The target was adenylosuccinate synthetase from a Tissierellia bacterium.

Target sequence: MPGTKIDRVIGVVKAYSTCVGEGPFTAEWFGEEASRLREEGAEYGAATGRPRRVGPMDIVATRYGVTMQGATEVALTKVDILSYMEQIPICTQYELHGEKTDEFPFPAVIAEAKPVIEYMPGWQCDVSGCRNFDDLPKAAQEYILFIEKSIGCRISNISVGASRDAIIRR

Starting nanobody, numbered sequentially along the chain: QVQLQESGGGLVQAGGSLRLSCAASGYSISTFIMGWYRQAPGKEREFVAAIGVGGKTYYADSVKGRFTISRDNAKNTVYLQMNSLKPEDTAVYYCAAFLFGEDTRLYWGQGTQVTVSS

Folding the sequences together gives this model.
């Protein structure tokens, strides 16, 4: 496009995973874990009211998506939704045929992949009033920085609430 | 919901060429990462090629230099140009649409058969 340069592409990513549709979702939760996260995050289709499929942050899928979307930075949303958790689960790798990998497998085999879950300390406090990164509890800072490092893309915006003012820029 | 329909498969002699098309309906594919995958009898489905939202492409090593993925967002269609075909390229080829964002969405086509005779 002559005379116009697009040099910023912001990928929007939740602090956990959700999926719409019936395709594979390696780190998908079922049962009470899923129900609690869905309730806290209001994870229901806006038009349909159907529950979304939910799970922990999936580093493997997110890194792939960030790369293929050409994102230059990420807005990480719904960090406040994780405030109830004592420990924050993170899918850091997949296990396929007895072997672990942190590289996105081809979708044909992804249905057989199993998540490898690691945990980080939760913060268990209300963060919705935080407006600077340093206002966040240490555990939340460490969680966000771990995701940033793991996905290889700067997290420039962090949403801590539904209000458009509930955002941290860094 | 995105529906994907592949076409362009068929029988071709080794060294020949085919062009696969994947027509999408239900949604614009302009924000999707599009891809081609294939599955030979008795084998797992494998990655062939992907094209990102901004047009960045990736290829499996086995097809680099021979296959070209492209997209035409105005026609809501993705293509796979397959040149210098080999018998080991024989497979059912599937189109896939991946939406990366707050929600992950993955859609598959029904597949089209490609058979490369020696």
């Amino acid at each position: 496009m002559p005379g116009t340069k697009i040099d910023r592409v912001i990928g929007v990513v939740k602090a956990y995973s959700t999926c719409v549709g019936e395709g594979p979702f390696t780190a998908e939760w079922f049962g009470e874990e899923a129900s609690r996260l869905r309730e806290e995050g209001a994870e229901y289709g806006a038009a349909t009211g159907r529950p979304r499929r939910v799970g922990p942050m999936d580093i493997v899928a997110t890194r792939y998506g960030v790369t293929m979307q050409g994102a230059t930075e990420v807005a990480l949303t719904k960090v406040d939704i994780l405030s109830y958790m004592e420990q924050i689960p993170i899918c850091t790798q997949y296990e396929l045929h007895g072997e672990k990998t942190d590289e996105f497998p081809f979708p044909a085999v992804i249905a057989e992949a199993k998540p490898v879950i690691e945990y980080m300390p939760g913060w268990q406090c209300d963060v919705s009033g935080c407006r600077n990164f340093d206002d966040l509890p240490k555990a939340a800072q460490e969680y966000i920085l771990f995701i940033e490092k793991s996905i290889g893309c700067r997290i420039s915006n962090i949403s801590v609430g539904a209000s458009r003012d509930a955002i941290i820029r860094r | 919901q995105v529906q994907l329909q592949e076409s362009g498969g068929g029988l071709v002699q080794a060294g020949g060429s085919l062009r696969l098309s994947c027509a999408a309906s239900g949604y614009s594919i302009s924000t999707f990462i599009m891809g081609w995958y294939r599955q030979a009898p008795g084998k797992e489905r494998e990655f062939v090629a992907a094209i990102g939202v901004g047009g960045k492409t990736y290829y499996a090593d086995s097809v680099k230099g021979r296959f070209t993925i492209s997209r035409d967002n105005a026609k809501n269609t993705v293509y796979l140009q397959m040149n210098s075909l080999k018998p080991e390229d024989t497979a059912v080829y599937y189109c896939a649409a991946f939406l990366f964002g707050e929600d992950t969405r993955l859609y598959w086509g029904q597949g089209t058969q490609v058979t490369v005779s020696s």

Every structure and binding effect here was predicted by computation rather than measured.

The predicted effect of Ile51→Val + Val53→Pro in the binder was stronger binding, and this design became the incumbent. Proline replaced a backbone hydrogen bond to target Met68 with packing, while its CDR2 neighbour Val51 only grazed the target. The nanobody shifted, bringing its Ile33 against target Pro107 and its Tyr58 against target Phe106, so the gain may have come from the overall fit.

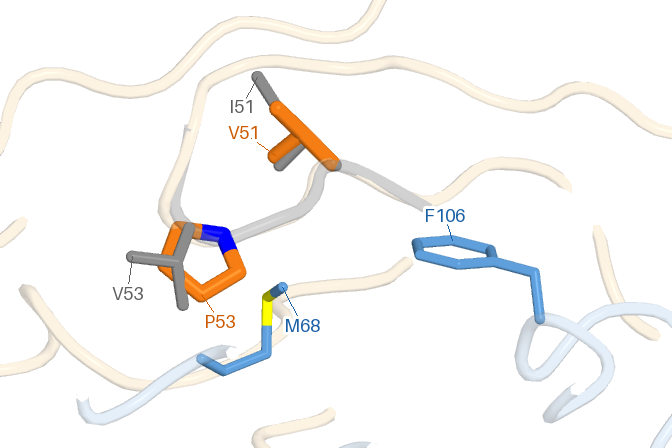
Val53→Pro + Ile51→Val near target Met68 and Phe106, with the old binder overlaid on the new pose, old side chains gray, new ones orange and target residues blue. These views use one predicted model apiece and draw its polar contacts as dashes; a bond that most other predictions lack is treated as absent in the text.

The predicted affinity of Tyr58→Phe + Glu102→Arg came out far behind the incumbent's. Binder Tyr58 had rested on target Phe106, and CDR3's Glu102 on target Val12 and Lys14. Arginine might have repelled that lysine, but no reliable binding geometry emerged to check this against.

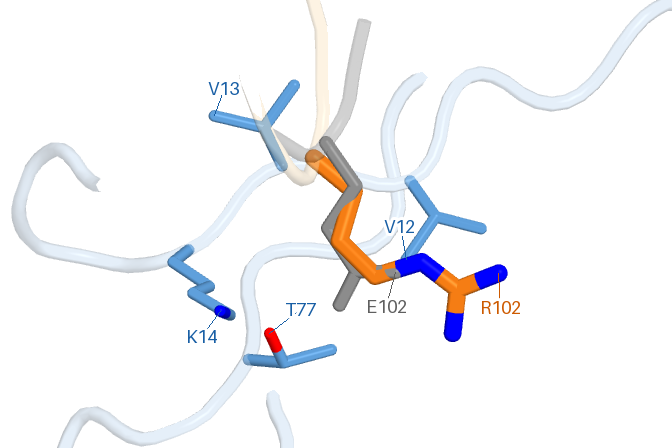
Glu102→Arg beside target Val12, Lys14 and Thr77.

Following Pro53→Ala + Gly101→Val, the complex showed impaired binding in the prediction. Alanine shrank the residue lying against target Met68, and valine added bulk near target Val12. The binder could not be placed with confidence, leaving the cause uncertain.

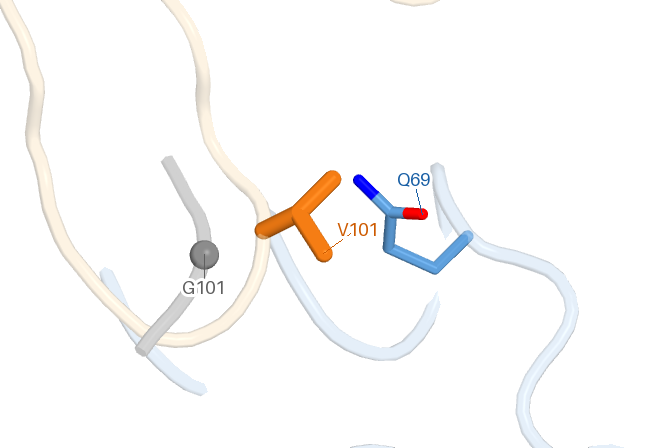
Gly101→Val near target Gln69, with the variant overlaid on the earlier pose.

Against the incumbent, Ile33→Leu + Leu99→Tyr + Thr104→Arg was predicted to win on binding, and all three were kept. In CDR3, Arg104 preserved the backbone hydrogen bonds to target Thr18 and Val20, while its long, positive side chain reached target Phe25 and formed a salt bridge with target Asp58. That plausibly helped, although it was not tested alone. Binder Leu33 retained only target Tyr64 as a packing partner, and Tyr99 brushed target Gln69.

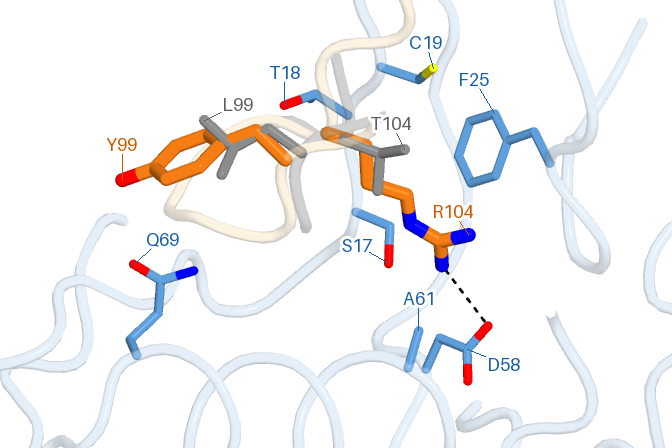
Thr104→Arg + Leu99→Tyr among target Thr18, Phe25, Asp58 and Gln69.

The predicted effect of Tyr58→Ile + Glu102→Gln was weaker binding. Binder position 58 moved from target Pro107 to Phe106. Gln102 still hydrogen-bonded to target Thr77, but lost the backbone bond to target Val12 and offered no negative charge beside Lys14, either of which could have mattered.

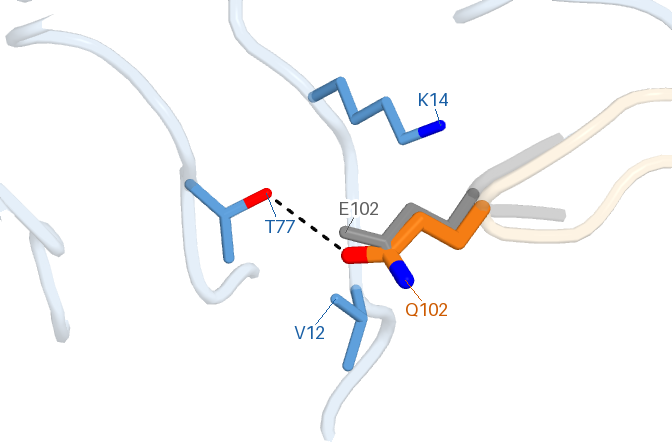
Glu102→Gln with target Val12, Lys14 and Thr77.

The computed affinity of Phe98→Leu + Leu106→Val came out ahead, making this the incumbent. Neither residue at binder position 98 made a lasting contact, and Val106 kept the backbone bond to target Val20 while covering less of the adjoining loop. Binder Phe100 gained packing on target Gly65, and Arg104 exchanged target Phe25 and Asp58 for a hydrogen bond to the Pro24 backbone. Perhaps the smaller side chains let CDR3 settle better.

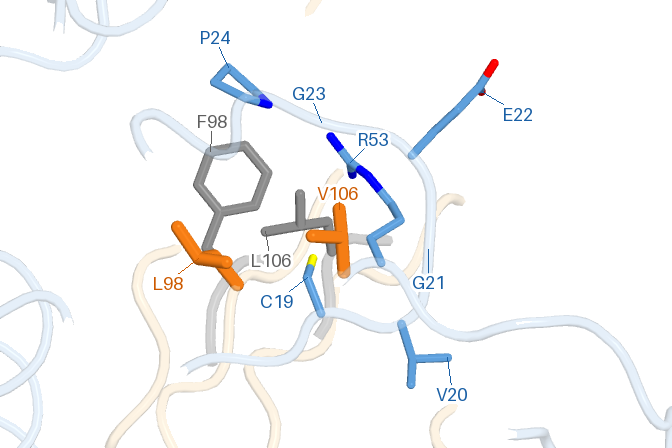
Leu106→Val + Phe98→Leu, with the target stretch from Val20 to Pro24.

Following Lys56→Thr + Phe100→Val, modelled binding was severely impaired. Binder position 56 had no stable contact before or after. Phe100 had lain against target Tyr64, Gly65 and Phe104; valine reached target Ala61 but let go of Phe104, suggesting that a short branched chain was a poor substitute for a ring among aromatic neighbours.

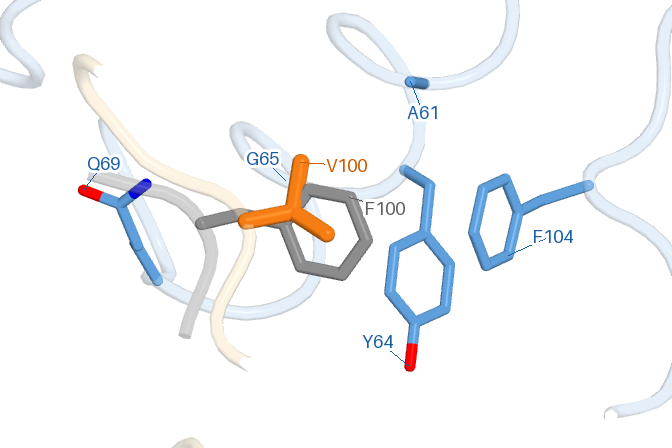
Phe100→Val against target Ala61, Tyr64, Gly65 and Phe104.

Against the incumbent, Lys56→Thr + Tyr58→Leu + Phe100→Val was expected to lose on binding, though less heavily. Binder Leu58 gave up the tyrosine's packing on target Phe106 and Pro107, and Thr56 stayed unengaged. This time Val100 did reach target Phe104, which may have softened the loss.

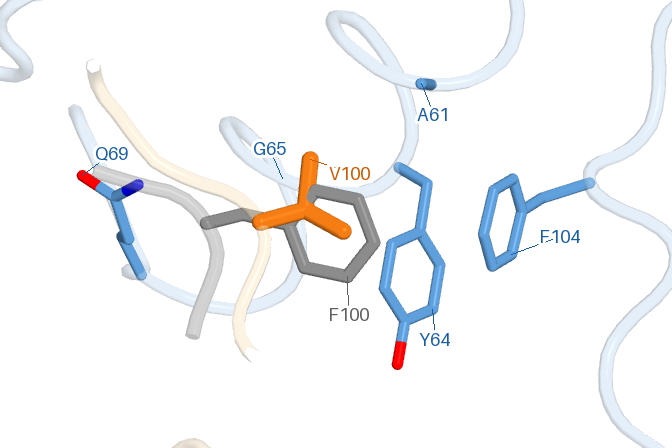
Phe100→Val near target Tyr64, Gln69 and Phe104.

The expected effect of Tyr58→Leu + Phe100→Val was much weaker binding. Binder Leu58 held no steady contact, and Val100 again missed target Phe104. All three designs containing Val100 had now fallen behind, which implicated the missing ring without isolating it.

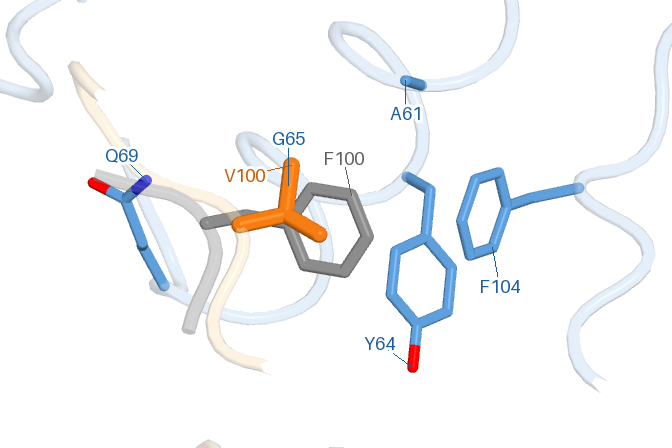
Phe100→Val amid target Ala61, Tyr64, Gln69 and Phe104.

The predicted affinity of Gly101→Ala + Arg104→Ile came out far behind. Binder Ile104 kept the backbone pairing, but its nonpolar side chain could not hydrogen-bond to target Pro24, and Ala101 added only a glancing contact. Between them, Asp103 lost its salt bridge to target Lys14 and its hydrogen bond to Thr18, so the damage seemed to spread along the loop.

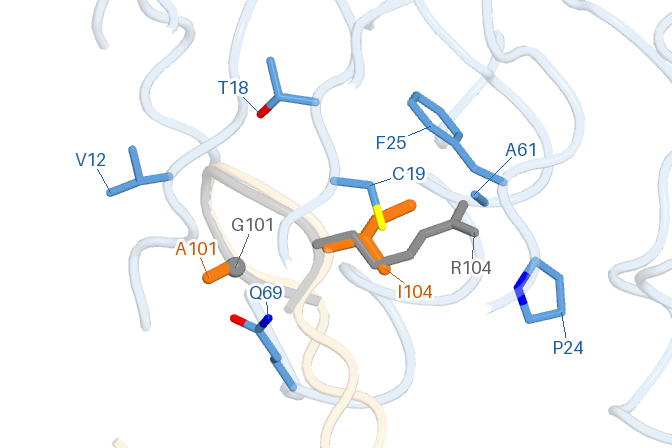
Arg104→Ile + Gly101→Ala with target Val12, Thr18, Pro24 and Gln69.

Following Tyr58→Phe + Arg104→Pro + Val106→Leu, the complex showed greatly impaired predicted binding, and no dependable pose. Binder Arg104 had paired with the backbone of target Thr18 and Val20. Proline lacks an amide hydrogen and could have disrupted that pairing, although the other substitutions might also have contributed.

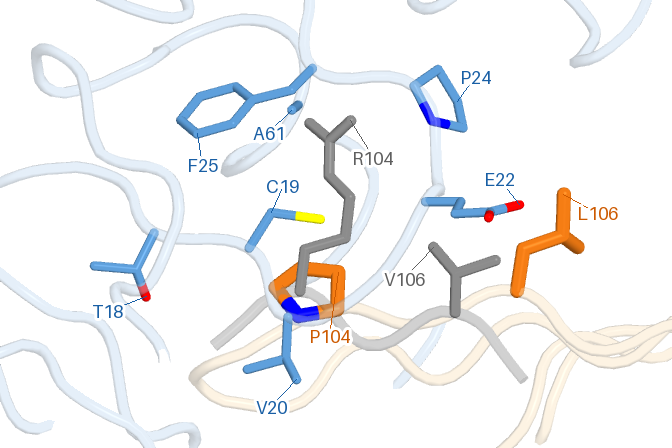
Arg104→Pro + Val106→Leu beside target Thr18, Val20 and Pro24.

Against the incumbent, Leu33→Ile + Tyr58→Leu was predicted to win on binding, and both were carried forward. The nanobody shifted again. In CDR1, where leucine had scarcely touched the target, Ile33 packed against the target helix at Tyr64, Met68 and Gln69. Binder Leu58 left target Phe106 and Pro107, while Lys56 reached target Thr67 and framework Glu44 hydrogen-bonded to target His97. Ile33 was the starting residue and Leu58 had appeared in losing designs, so their value apparently depended on context.

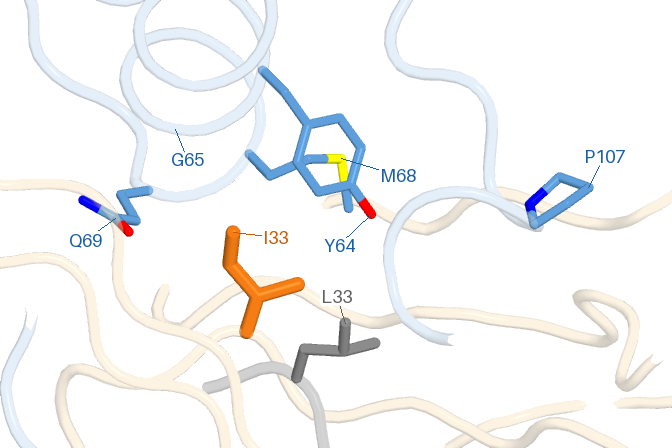
Leu33→Ile near target Tyr64, Met68, Gln69 and Pro107.

The predicted effect of Ile33→Trp + Tyr99→Asn was far weaker binding. Both original binder residues had leaned on target Gln69. Tryptophan may have crowded the helix while asparagine removed aromatic surface, but the model offered no trustworthy arrangement to inspect.

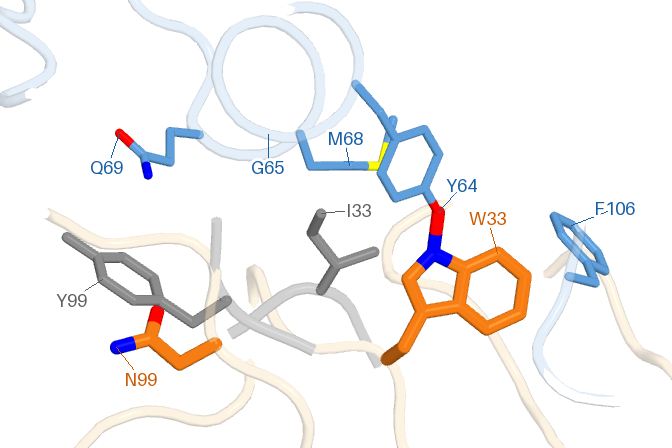
Ile33→Trp + Tyr99→Asn with target Tyr64, Met68 and Gln69.

The modelled affinity of Gly52→Arg + Glu102→Tyr trailed the incumbent's by a wide margin. Binder Arg52 reached target Phe106 and the Phe104 backbone, while Tyr102 lost the backbone bonds to target Val12 and Thr18. The pose moved, and binder Ile33 left target Met68 and Gln69. The new contacts apparently could not repay those losses.

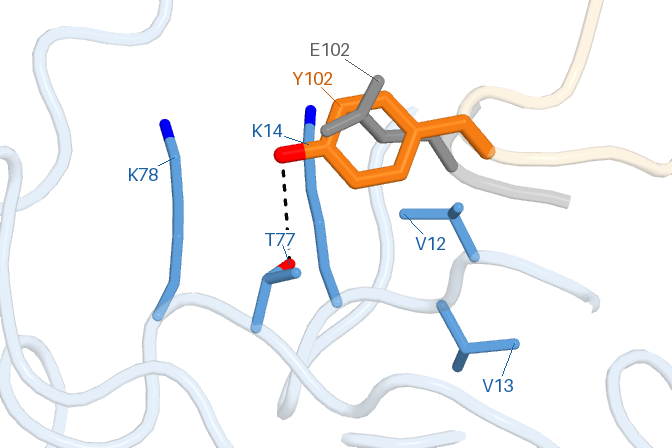
Glu102→Tyr among target Val12, Val13, Lys14 and Thr77.

Following Ile33→Phe + Val51→Ile + Leu98→Thr, computed binding was sharply impaired. In a shifted pose, binder Phe33 kept target Tyr64 but traded Met68 and Gln69 for Phe104, Phe106 and Pro107. Binder Ile51 and Thr98 made little or no contact. As with tryptophan, a ring at position 33 may have been too large for the incumbent's fit.

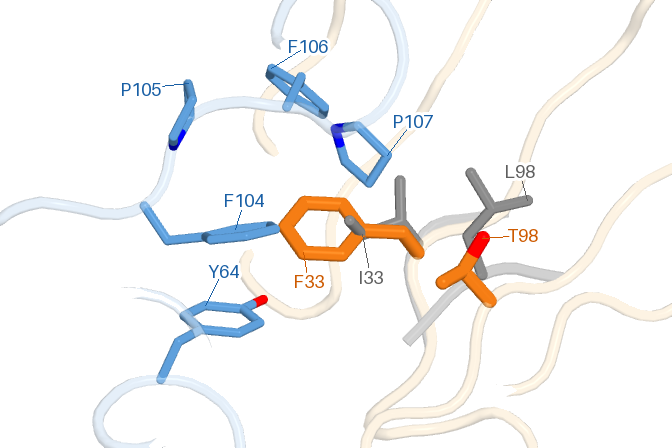
Ile33→Phe + Leu98→Thr near target Tyr64, Phe104 and Phe106, with the old binder overlaid on the new pose.

Against the incumbent, Lys56→Asn + Gly101→Tyr was predicted to lose on binding. Binder Tyr101 gained packing and hydrogen bonds at target Gln69 and Ala71, but Asn56 no longer reached target Thr67. Binder Glu102 also slipped off target Lys14, and Asp103 approached the like-charged target Glu43. These costs may have outweighed the tyrosine's gains.

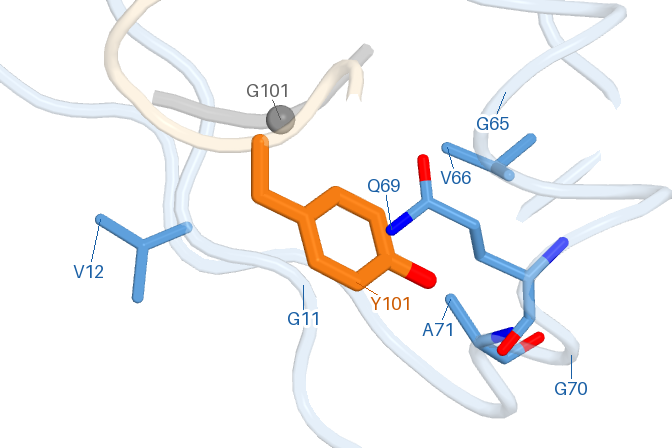
Gly101→Tyr beside target Gly11, Gln69 and Ala71.

The expected effect of Arg104→Trp + Val106→Leu was weaker binding. Binder Trp104 kept the backbone pairing and packed on target Ala61 and Phe104, but surrendered the polar links to target Pro24 and Asp58. Leu106 touched target Pro24 as valine had. Hydrophobic bulk seemed an inadequate replacement for arginine's polar tip.

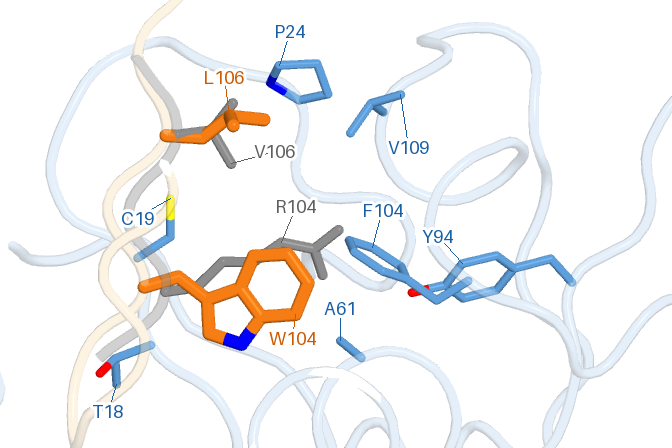
Arg104→Trp + Val106→Leu with target Cys19, Pro24, Ala61 and Phe104.

The predicted affinity of Arg104→Lys + Arg105→Tyr + Tyr107→Thr came out behind. Binder Tyr105 still rested on target Val20, and position 107 lost only a faint contact. Despite its positive charge, Lys104 bonded to neither Asp58 nor Pro24 of the target, hinting that arginine's reach and hydrogen-bonding geometry mattered too.

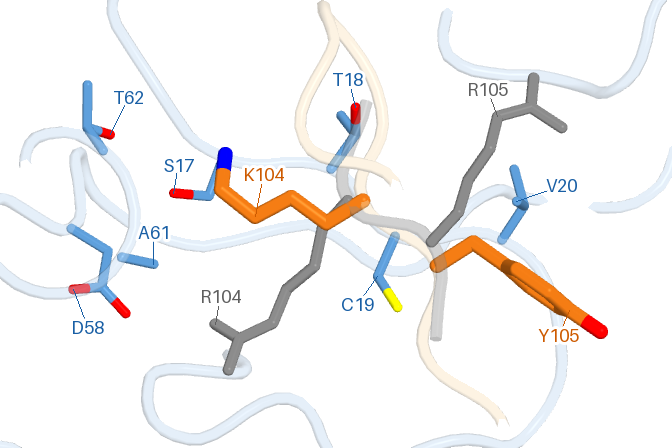
Arg104→Lys + Arg105→Tyr near target Thr18, Val20, Asp58 and Ala61.

The best design overall therefore carried Ile51→Val + Val53→Pro + Tyr58→Leu + Phe98→Leu + Leu99→Tyr + Thr104→Arg + Leu106→Val, with position 33 back at isoleucine. It was predicted to bind far better than the start, through a confidently modelled interface.

Final sequence: QVQLQESGGGLVQAGGSLRLSCAASGYSISTFIMGWYRQAPGKEREFVAAVGPGGKTLYADSVKGRFTISRDNAKNTVYLQMNSLKPEDTAVYYCAALYFGEDRRVYWGQGTQVTVSS

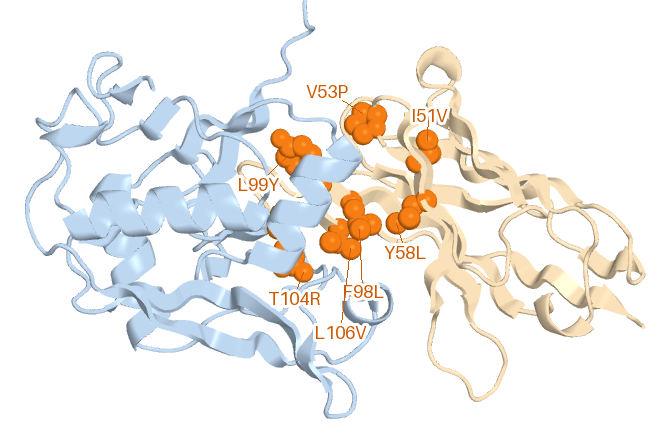
The whole final complex, with the target pale blue, the binder pale orange and side chains that differ from the start as orange spheres.

Above all, the predictions favored a CDR3 whose backbone paired with target Val12, Thr18 and Val20 through binder positions 102 and 104. They favored acidic Glu102 and Asp103 beside target Lys14, arginine at 104 to reach target Asp58 or the Pro24 backbone, and aromatic Phe100 against target Tyr64 and Phe104. Around that core, the preferred binder covered the target helix from Tyr64 to Gln69 with a compact, branched Ile33, supported by Pro53, Lys56 and Tyr99, while framework Glu44 and Trp108 met target His97 and Val109, respectively.

Because substitutions came in groups, the cautions remained inferences. On the binder, the predictions disfavored rings at 33, valine at 100, anything tried in place of Gly101 or Glu102, and giving up Arg104, even for lysine. They tended to favor preserving the loop's polar bonds and its fit over adding bulk to make fresh contacts.